# Changing a minibinder against a PqqD family protein

The target is a PqqD family protein from Lachnospiraceae.

Target sequence: MRLKKEFMIREVAGQDVIVATGKEAMKYNGLLTVSPVGRFLLENYQNTQGIAELIQMVLDEFEVDRETAEKDTVGFTNTMLEHGFIEMDDPEKGW

Starting binder: SPRSRFSRRIDAEPSPGAPPGAIASMRLIPLDPPGLRAQARFIEVGARVDALRRRGDPVPDDLLRAARRAHRDLARALRRGRRRLAQ

Modelled complex:
Amino acid sequence: MRLKKEFMIREVAGQDVIVATGKEAMKYNGLLTVSPVGRFLLENYQNTQGIAELIQMVLDEFEVDRETAEKDTVGFTNTMLEHGFIEMDDPEKGW
Amino acid sequence: SPRSRFSRRIDAEPSPGAPPGAIASMRLIPLDPPGLRAQARFIEVGARVDALRRRGDPVPDDLLRAARRAHRDLARALRRGRRRLAQ
């Protein structure tokens, strides 16, 4: 999985944000703010072989229990896929 | 540095006893028309700065000033949007 090239992560006023460019910018009348864990996930989708490894990276980086890390990593990832912010590494294969 | 990396294992919200709210979240903060224009300038100027830096070229002072101005304008717009959502 990877963040699509139409999006970038920046810091604005102490807040991490997803910034949409091109035609994606026309879909959003605002800034998409993300939590520190959300930014960490977006930065690391392409650095992992799957969700289980990504969850372990969250546990290694943040002080959080496993149940919370699992629930939130899966939930956030589903949200990113639903909004079209991230894509699978092999787009020629089904999701 | 190791201390920078150690700082990243910070008091991210999920301390023991934290509320059941999500630690990984996204929220849309609406921008007014001046804010949307600031966002467009922020994206445009930022891309030009990034391209120069990738080539190892110096960034002109007027471009850096434009980038800082766009950032400030966007930060103000973000604060306005957050206030509107709080109401």

Every structure and effect described here comes from computer modelling rather than measurement.

## Leu36Phe

Leu36, in the binder's first helix, rests against target Asn29. How does phenylalanine compare?

Prediction: Computed affinity holds steady, and the starting design remains the running best. The ring also reaches target Gly30, but binder Leu31 and Gln39 lose hydrogen bonds, perhaps cancelling the gain.

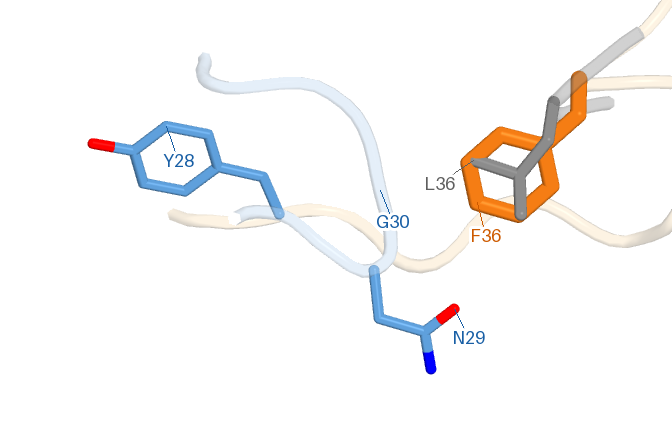
Leu36Phe beside target Tyr28, Asn29 and Gly30, with the old side chain gray, the new one orange and target residues blue. Only one of the repeated predictions is pictured each time, with dashes for its possible hydrogen bonds; only those that persist from model to model count as bonds in the text.

## Leu31Val/His71Tyr/Leu78Tyr

Binder loop residue Leu31 touches target Gly30 and Leu31 and makes a backbone hydrogen bond with Asn29. In the second helix, His71 bonds to the target's Glu11 backbone, and Leu78 meets target Val12, Gln15 and Leu31. What happens when all three change?

Prediction: Predicted affinity falls, so the mutant is dropped. The tyrosines find new contacts around target Ala13, but Val31 lacks the Asn29 bond. That loss may matter, though no change is isolated.

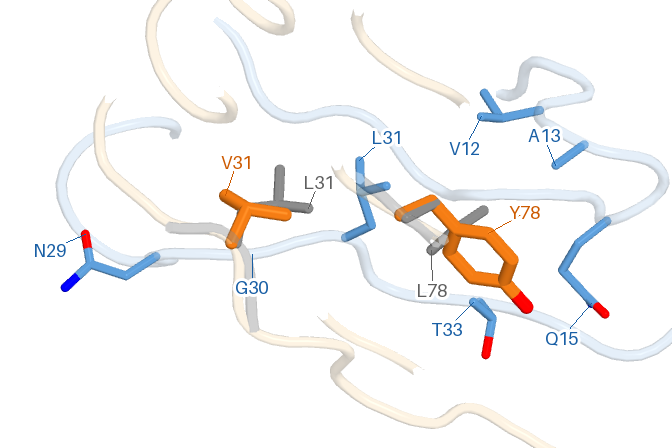
Leu78Tyr and Leu31Val with target Val12, Ala13, Gln15, Asn29, Gly30, Leu31 and Thr33.

## Ile23Leu/Phe42Tyr/Arg82Tyr

Binder Ile23, in a loop, nestles among target Val37, Val64, Thr68 and Asp72. On the binder's helices, Phe42 lies against target Arg10, and Arg82 grazes Ala13 and Gln15. Does this trio of changes matter?

Prediction: Modelled affinity stays level, and nothing is kept. Leu23 and Tyr42 reproduce the old contacts, as similar side chains often do. Tyr82 hydrogen-bonds to target Gln15 without evident benefit.

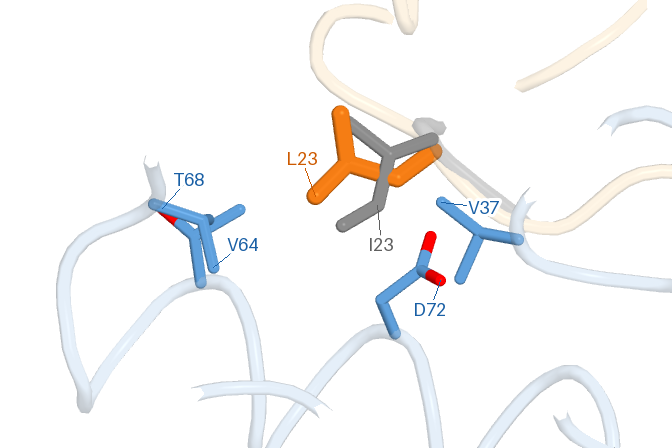
Ile23Leu among target Val37, Val64, Thr68 and Asp72.

## Ser25Thr/His71Pro

The binder's Ser25, just before its strand, hydrogen-bonds through its backbone to target Ser35, while His71 bonds to the target's Glu11 backbone. What do threonine and proline do?

Prediction: Predicted affinity rises, making this the running best. The pose shifts, Thr25 keeps the Ser35 bonds, and Pro71 only brushes target Val12. Threonine favors extended backbones and proline disrupts helices, so either might reseat the binder; the contacts alone do not explain the gain.

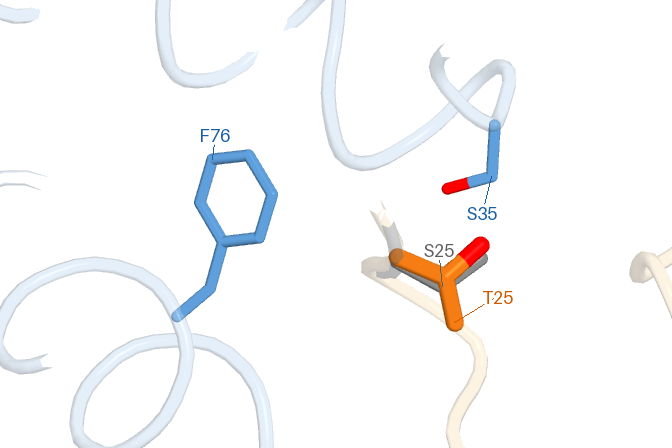
Ser25Thr near target Ser35 and Phe76.

## Ala22Ser

Binder loop residue Ala22 scarcely reaches target Asp72. What does adding a hydroxyl do?

Prediction: There is no real change in computed affinity, and alanine stays. Serine is just as marginal a contact, probably too peripheral to matter.

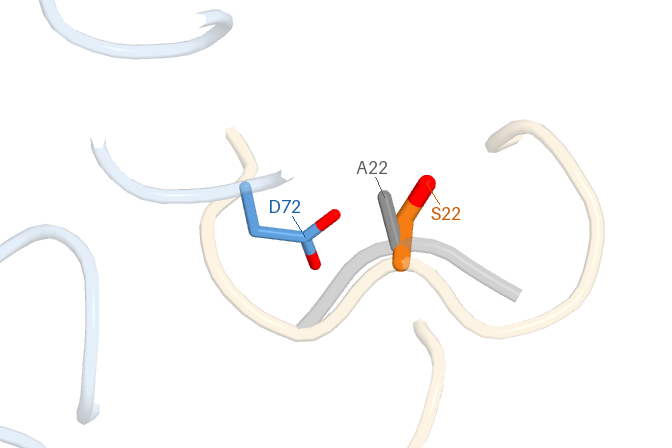
Ala22Ser near target Asp72.

## Arg9Met/Ala24Ser

In the binder's loops, Arg9 now has no lasting target contact, while Ala24 sits against target Val37, Asp72 and Phe76, its backbone bonding to Asp72. How does this pair fare?

Prediction: Predicted affinity falls sharply, and both changes are discarded. The pose shifts, neither new residue holds the target, and neighboring Ile23 loses much of its grip. A hydroxyl probably suits alanine's largely nonpolar niche poorly, although Arg9Met could contribute.

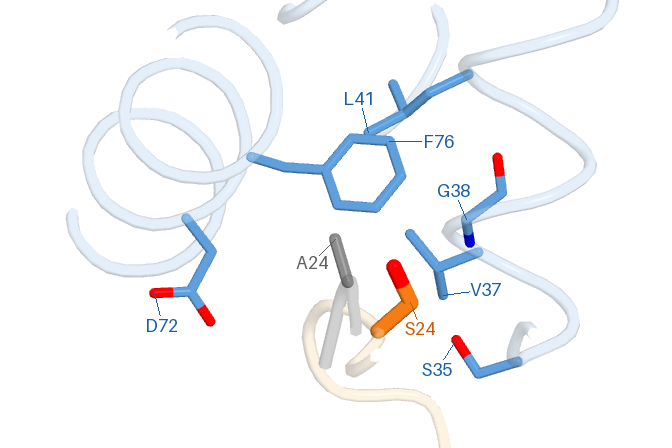
Ala24Ser with target Ser35, Val37, Gly38, Leu41, Asp72 and Phe76.

## Pro2Leu

Pro2, near the binder's N-terminus, has no settled partner on the target. Does leucine alter anything?

Prediction: Expected affinity is essentially unchanged, so proline remains. Leu2 forms a backbone hydrogen bond with target Glu61, but tethering a flexible tail may cost as much as it returns.

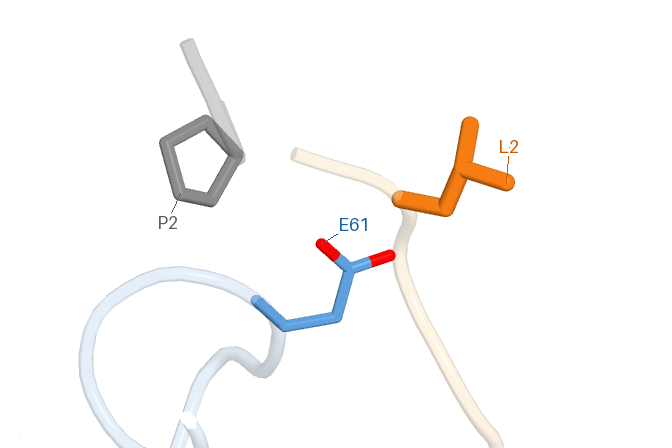
Pro2Leu near target Glu61, with the old binder overlaid on the new pose.

## Ile23Thr/Arg27Gln

Binder Ile23 contacts target Val37, Val64, Thr68 and Asp72, and strand residue Arg27 pairs through its backbone with target Thr33. What follows from threonine and glutamine here?

Prediction: The mutant matches the running best in predicted affinity and is not adopted. Gln27 preserves the pairing. Thr23 packs only against Asp72, but binder Ala12 and Ala22 pick up target Phe76 and Val64, respectively, which may compensate.

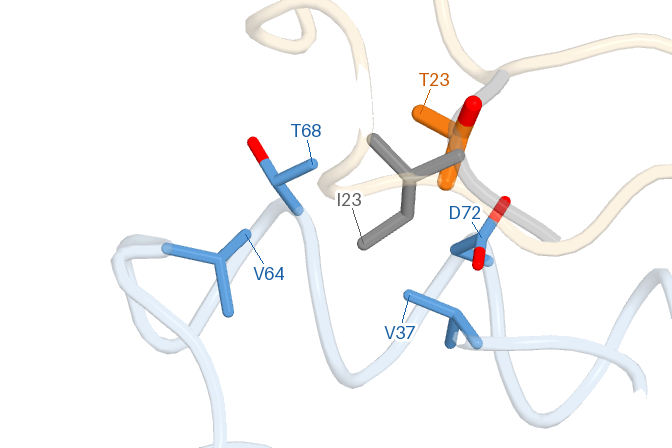
Ile23Thr among target Val37, Val64, Thr68 and Asp72.

## Leu31Arg

Binder Leu31 lies against target Gly30 and Leu31, its backbone bonded to Asn29. What is the effect of arginine?

Prediction: A steep fall in predicted affinity rules this mutant out. No reliable bound arrangement emerges, so new contacts cannot be described. A long, charged side chain presumably fits this nonpolar patch badly.

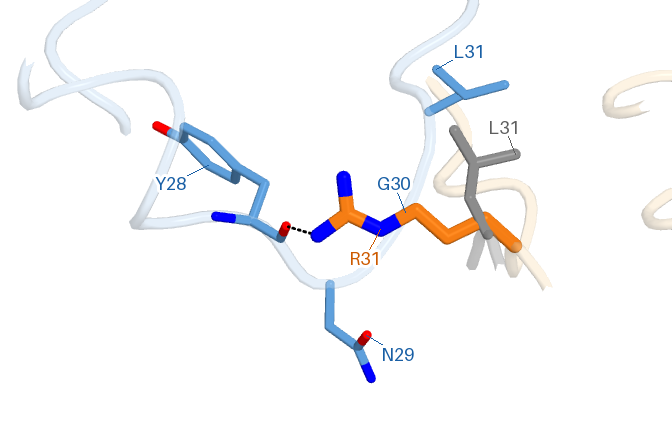
Leu31Arg with target Tyr28, Asn29, Gly30 and Leu31.

## Leu31Ile

Isoleucine has the same size as binder Leu31 but branches nearer the backbone. How does it fare against target Asn29, Gly30 and Leu31?

Prediction: Modelled affinity falls, and leucine stays. Ile31 keeps the packing but, like valine, loses the Asn29 bond. The pose shifts, and binder Asp50 loses its salt bridge to target Arg10. Branching beside the backbone may hinder the loop's fit.

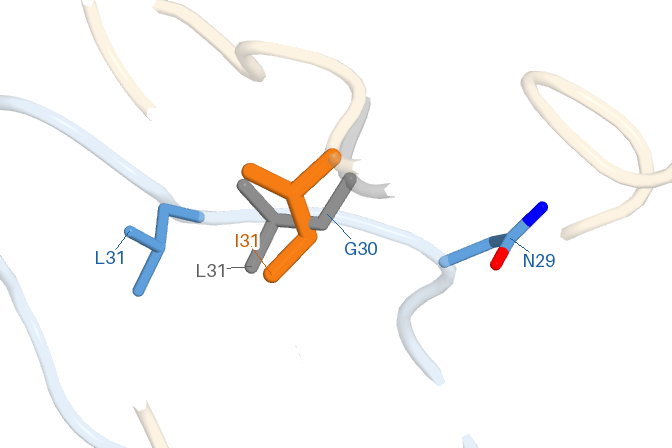
Leu31Ile with target Asn29, Gly30 and Leu31.

## Met26Leu/Arg27Gln/Arg82Met

On the binder's strand, Met26 reaches target Ile18, Leu32, Met80 and Phe85, and Arg27 pairs with Thr33. Binder Arg82 now hydrogen-bonds to target Gln15. Which way does this mutant go?

Prediction: Computed affinity falls, and the running best stands. Gln27 keeps the pairing and Met82 leans on Gln15, while Leu26 no longer reaches Ile18. Methionine's flexible length may suit this hydrophobic pocket better, though that change is not tested alone.

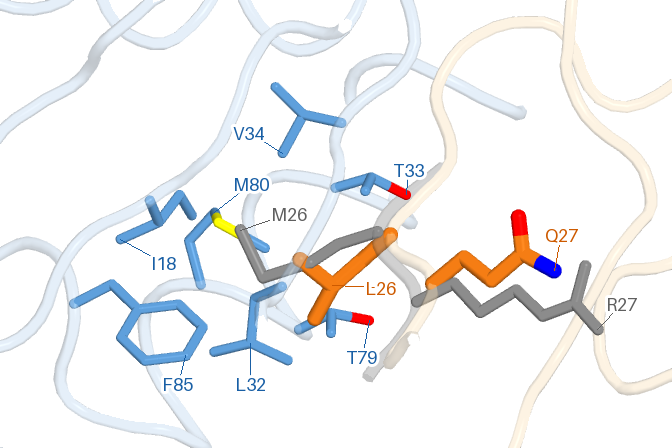
Met26Leu and Arg27Gln with target Ile18, Leu32, Thr33, Val34, Met80 and Phe85.

## Pro16Leu/Ala22Ser/Arg82Met

Binder loop residue Pro16 has no stable target contact, Ala22 skims target Asp72, and Arg82 bonds to target Gln15. What does this combination do?

Prediction: Predicted affinity rises, and all three changes join the running best. Leu16 meets target Phe85, Ser22 stays marginal, and Met82 swaps the Gln15 bond for packing. The added hydrophobic contact with Phe85 is a plausible cause, since Ala22Ser alone was neutral, but it is not isolated.

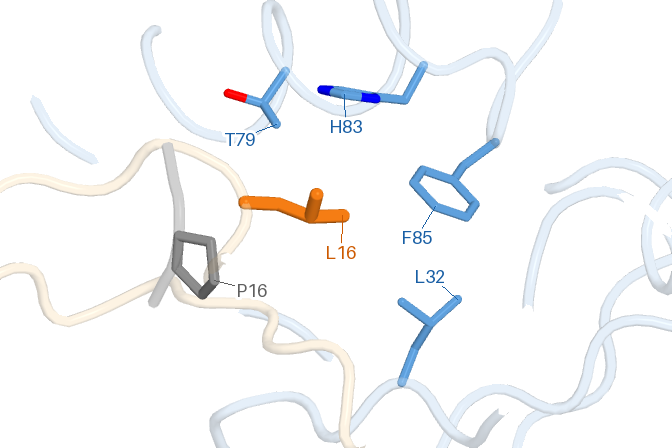
Pro16Leu with target Leu32, Thr79, His83 and Phe85, the old binder overlaid on the new pose.

## Arg27Gln/Gln39Val

Binder Arg27 pairs with target Thr33. Gln39, in the binder's first helix, touches target Leu31 and hydrogen-bonds to the Gly30 backbone. What results from changing both?

Prediction: This pair becomes the running best, as modelled affinity rises. Gln27 retains the pairing, and Val39 keeps the Leu31 contact without the hydrogen bond. The contacts offer no clear explanation, and neither change can be credited separately.

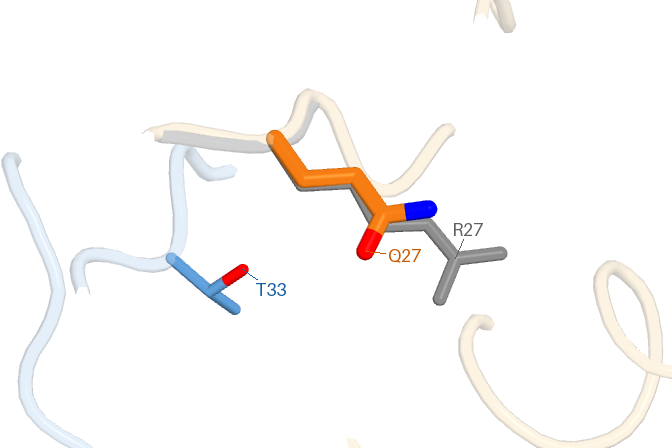
Arg27Gln beside target Thr33.

## Ser22Lys/Leu31Asn

Binder Ser22 lies at the fringe of target Asp72, and binder Leu31 still engages target Asn29, Gly30 and Leu31. How do lysine and asparagine compare?

Prediction: Expected affinity falls a long way, and neither is kept. Lys22 remains peripheral. Asn31 preserves the Asn29 bond but loses contact with target Leu31. Together with the other variants here, this suggests that position 31 needs both leucine's shape and its nonpolar character.

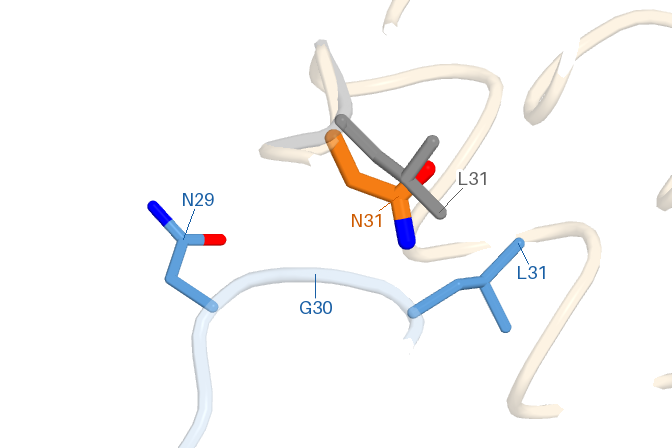
Leu31Asn with target Asn29, Gly30 and Leu31.

## Ser1Tyr/Ser7Tyr/Ile43Val

Ser1 and Ser7, in the binder's tail, make no persistent target contacts; Ile43, in its first helix, covers target Val19 and Thr21. What do two rings and a shorter side chain bring?

Prediction: The mutant is set aside because predicted affinity falls. Tyr1 finds target Glu61 and Tyr7 finds Val37, but Val43 lets go of Val19. That lost packing may outweigh the tail's contacts, though the tyrosines could also be responsible.

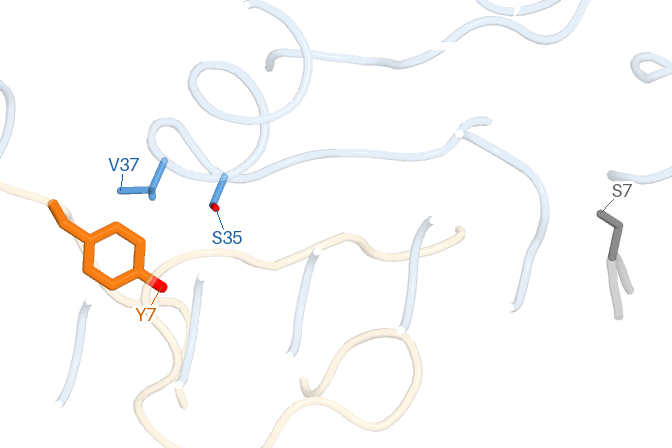
Ser7Tyr near target Ser35 and Val37, with the old binder overlaid on the new pose.

## Arg9Pro/Ile23Phe/Ile43Glu

Binder Arg9 has no regular partner, Ile23 sits among target Val37, Val64, Thr68 and Asp72, and Ile43 meets target Val19 and Thr21. What happens with proline, phenylalanine and glutamate?

Prediction: Computed affinity falls, leaving the running best in place. Pro9 stays unengaged, Phe23 stops packing against Asp72, and Glu43 keeps isoleucine's partners. A charge beside Val19 or the bulkier ring could be the cost; this mutant cannot distinguish them.

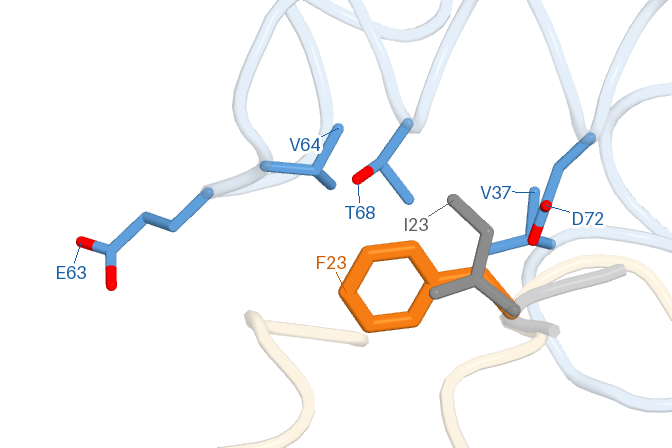
Ile23Phe with target Val37, Glu63, Val64, Thr68 and Asp72.

## Arg8Lys

Binder loop residue Arg8 makes no sustained contact with the target. Does lysine behave differently?

Prediction: Predicted affinity hardly moves, and arginine is retained. Lysine keeps the charge and likewise stays off the target, which probably explains the result.

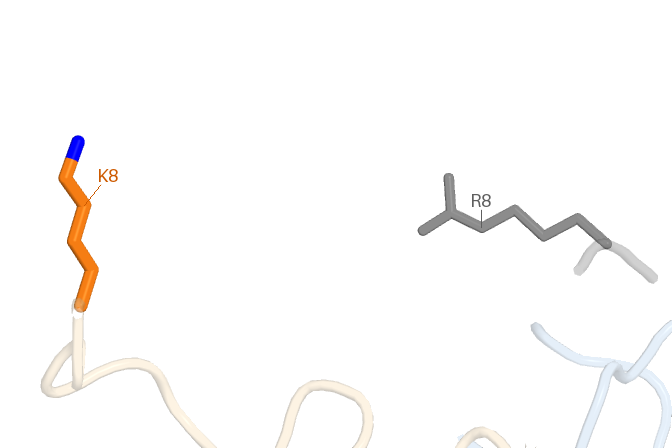
Arg8Lys, with the old binder overlaid on the new pose and no target residue near enough to draw.

## Val39Arg

Val39, in the binder's first helix, touches only target Leu31. How does arginine fare here?

Prediction: Modelled affinity rises, giving a new running best. Arg39 packs against target Val19, Ala25 and Leu31 and hydrogen-bonds to the backbones of Ala25, Tyr28 and Gly30. Its long stem probably covers nonpolar surface while its tip reaches carbonyls beyond the range of glutamine or valine.

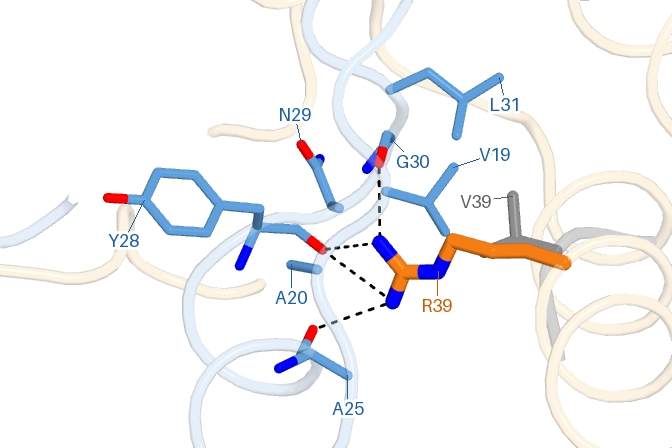
Val39Arg with target Val19, Ala25, Tyr28, Gly30 and Leu31.

## The final design

The Val39Arg mutant is the best overall, with a confidently modelled interface and predicted affinity far above the start. Relative to the starting binder, it carries Pro16Leu/Ala22Ser/Ser25Thr/Arg27Gln/Gln39Arg/His71Pro/Arg82Met.

Final binder: SPRSRFSRRIDAEPSLGAPPGSIATMQLIPLDPPGLRARARFIEVGARVDALRRRGDPVPDDLLRAARRAPRDLARALRRGMRRLAQ

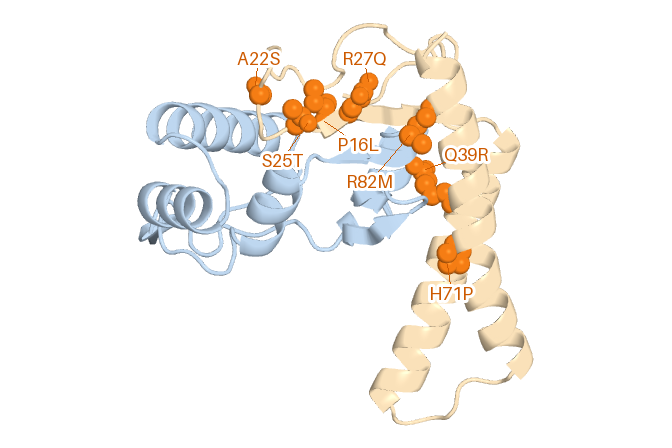
The final complex, with the target pale blue, the binder pale orange and side chains that differ from the start as orange spheres.

## What this target wants

The predictions favor a binder that pairs its backbone with the target: binder Thr25, Gln27, Ile29 and Leu31 bond to target Ser35, Thr33, Leu31 and Asn29, respectively. The clearest side-chain preferences are leucine at binder position 31, against target Gly30 and Leu31, and arginine at 39, reaching the backbone of target Ala25, Tyr28 and Gly30.

Evidence from combined changes also favors small, nonpolar Ala24 by target Val37 and Phe76, flexible Met26 by Leu32, Met80 and Phe85, Leu16 on Phe85, and Ile43 over Val19 and Thr21. Binder Leu74 and Leu78 supply nonpolar cover for target Val12 and Leu31. Binder position 23 tolerates isoleucine, leucine or threonine in the combinations tried.

The predictions argue against charged, polar or beta-branched replacements at binder position 31 and, less certainly, against serine at 24, leucine at 26, and valine or glutamate at 43. Extra contacts from the binder's N-terminal tail bring no predicted gain in these mutants.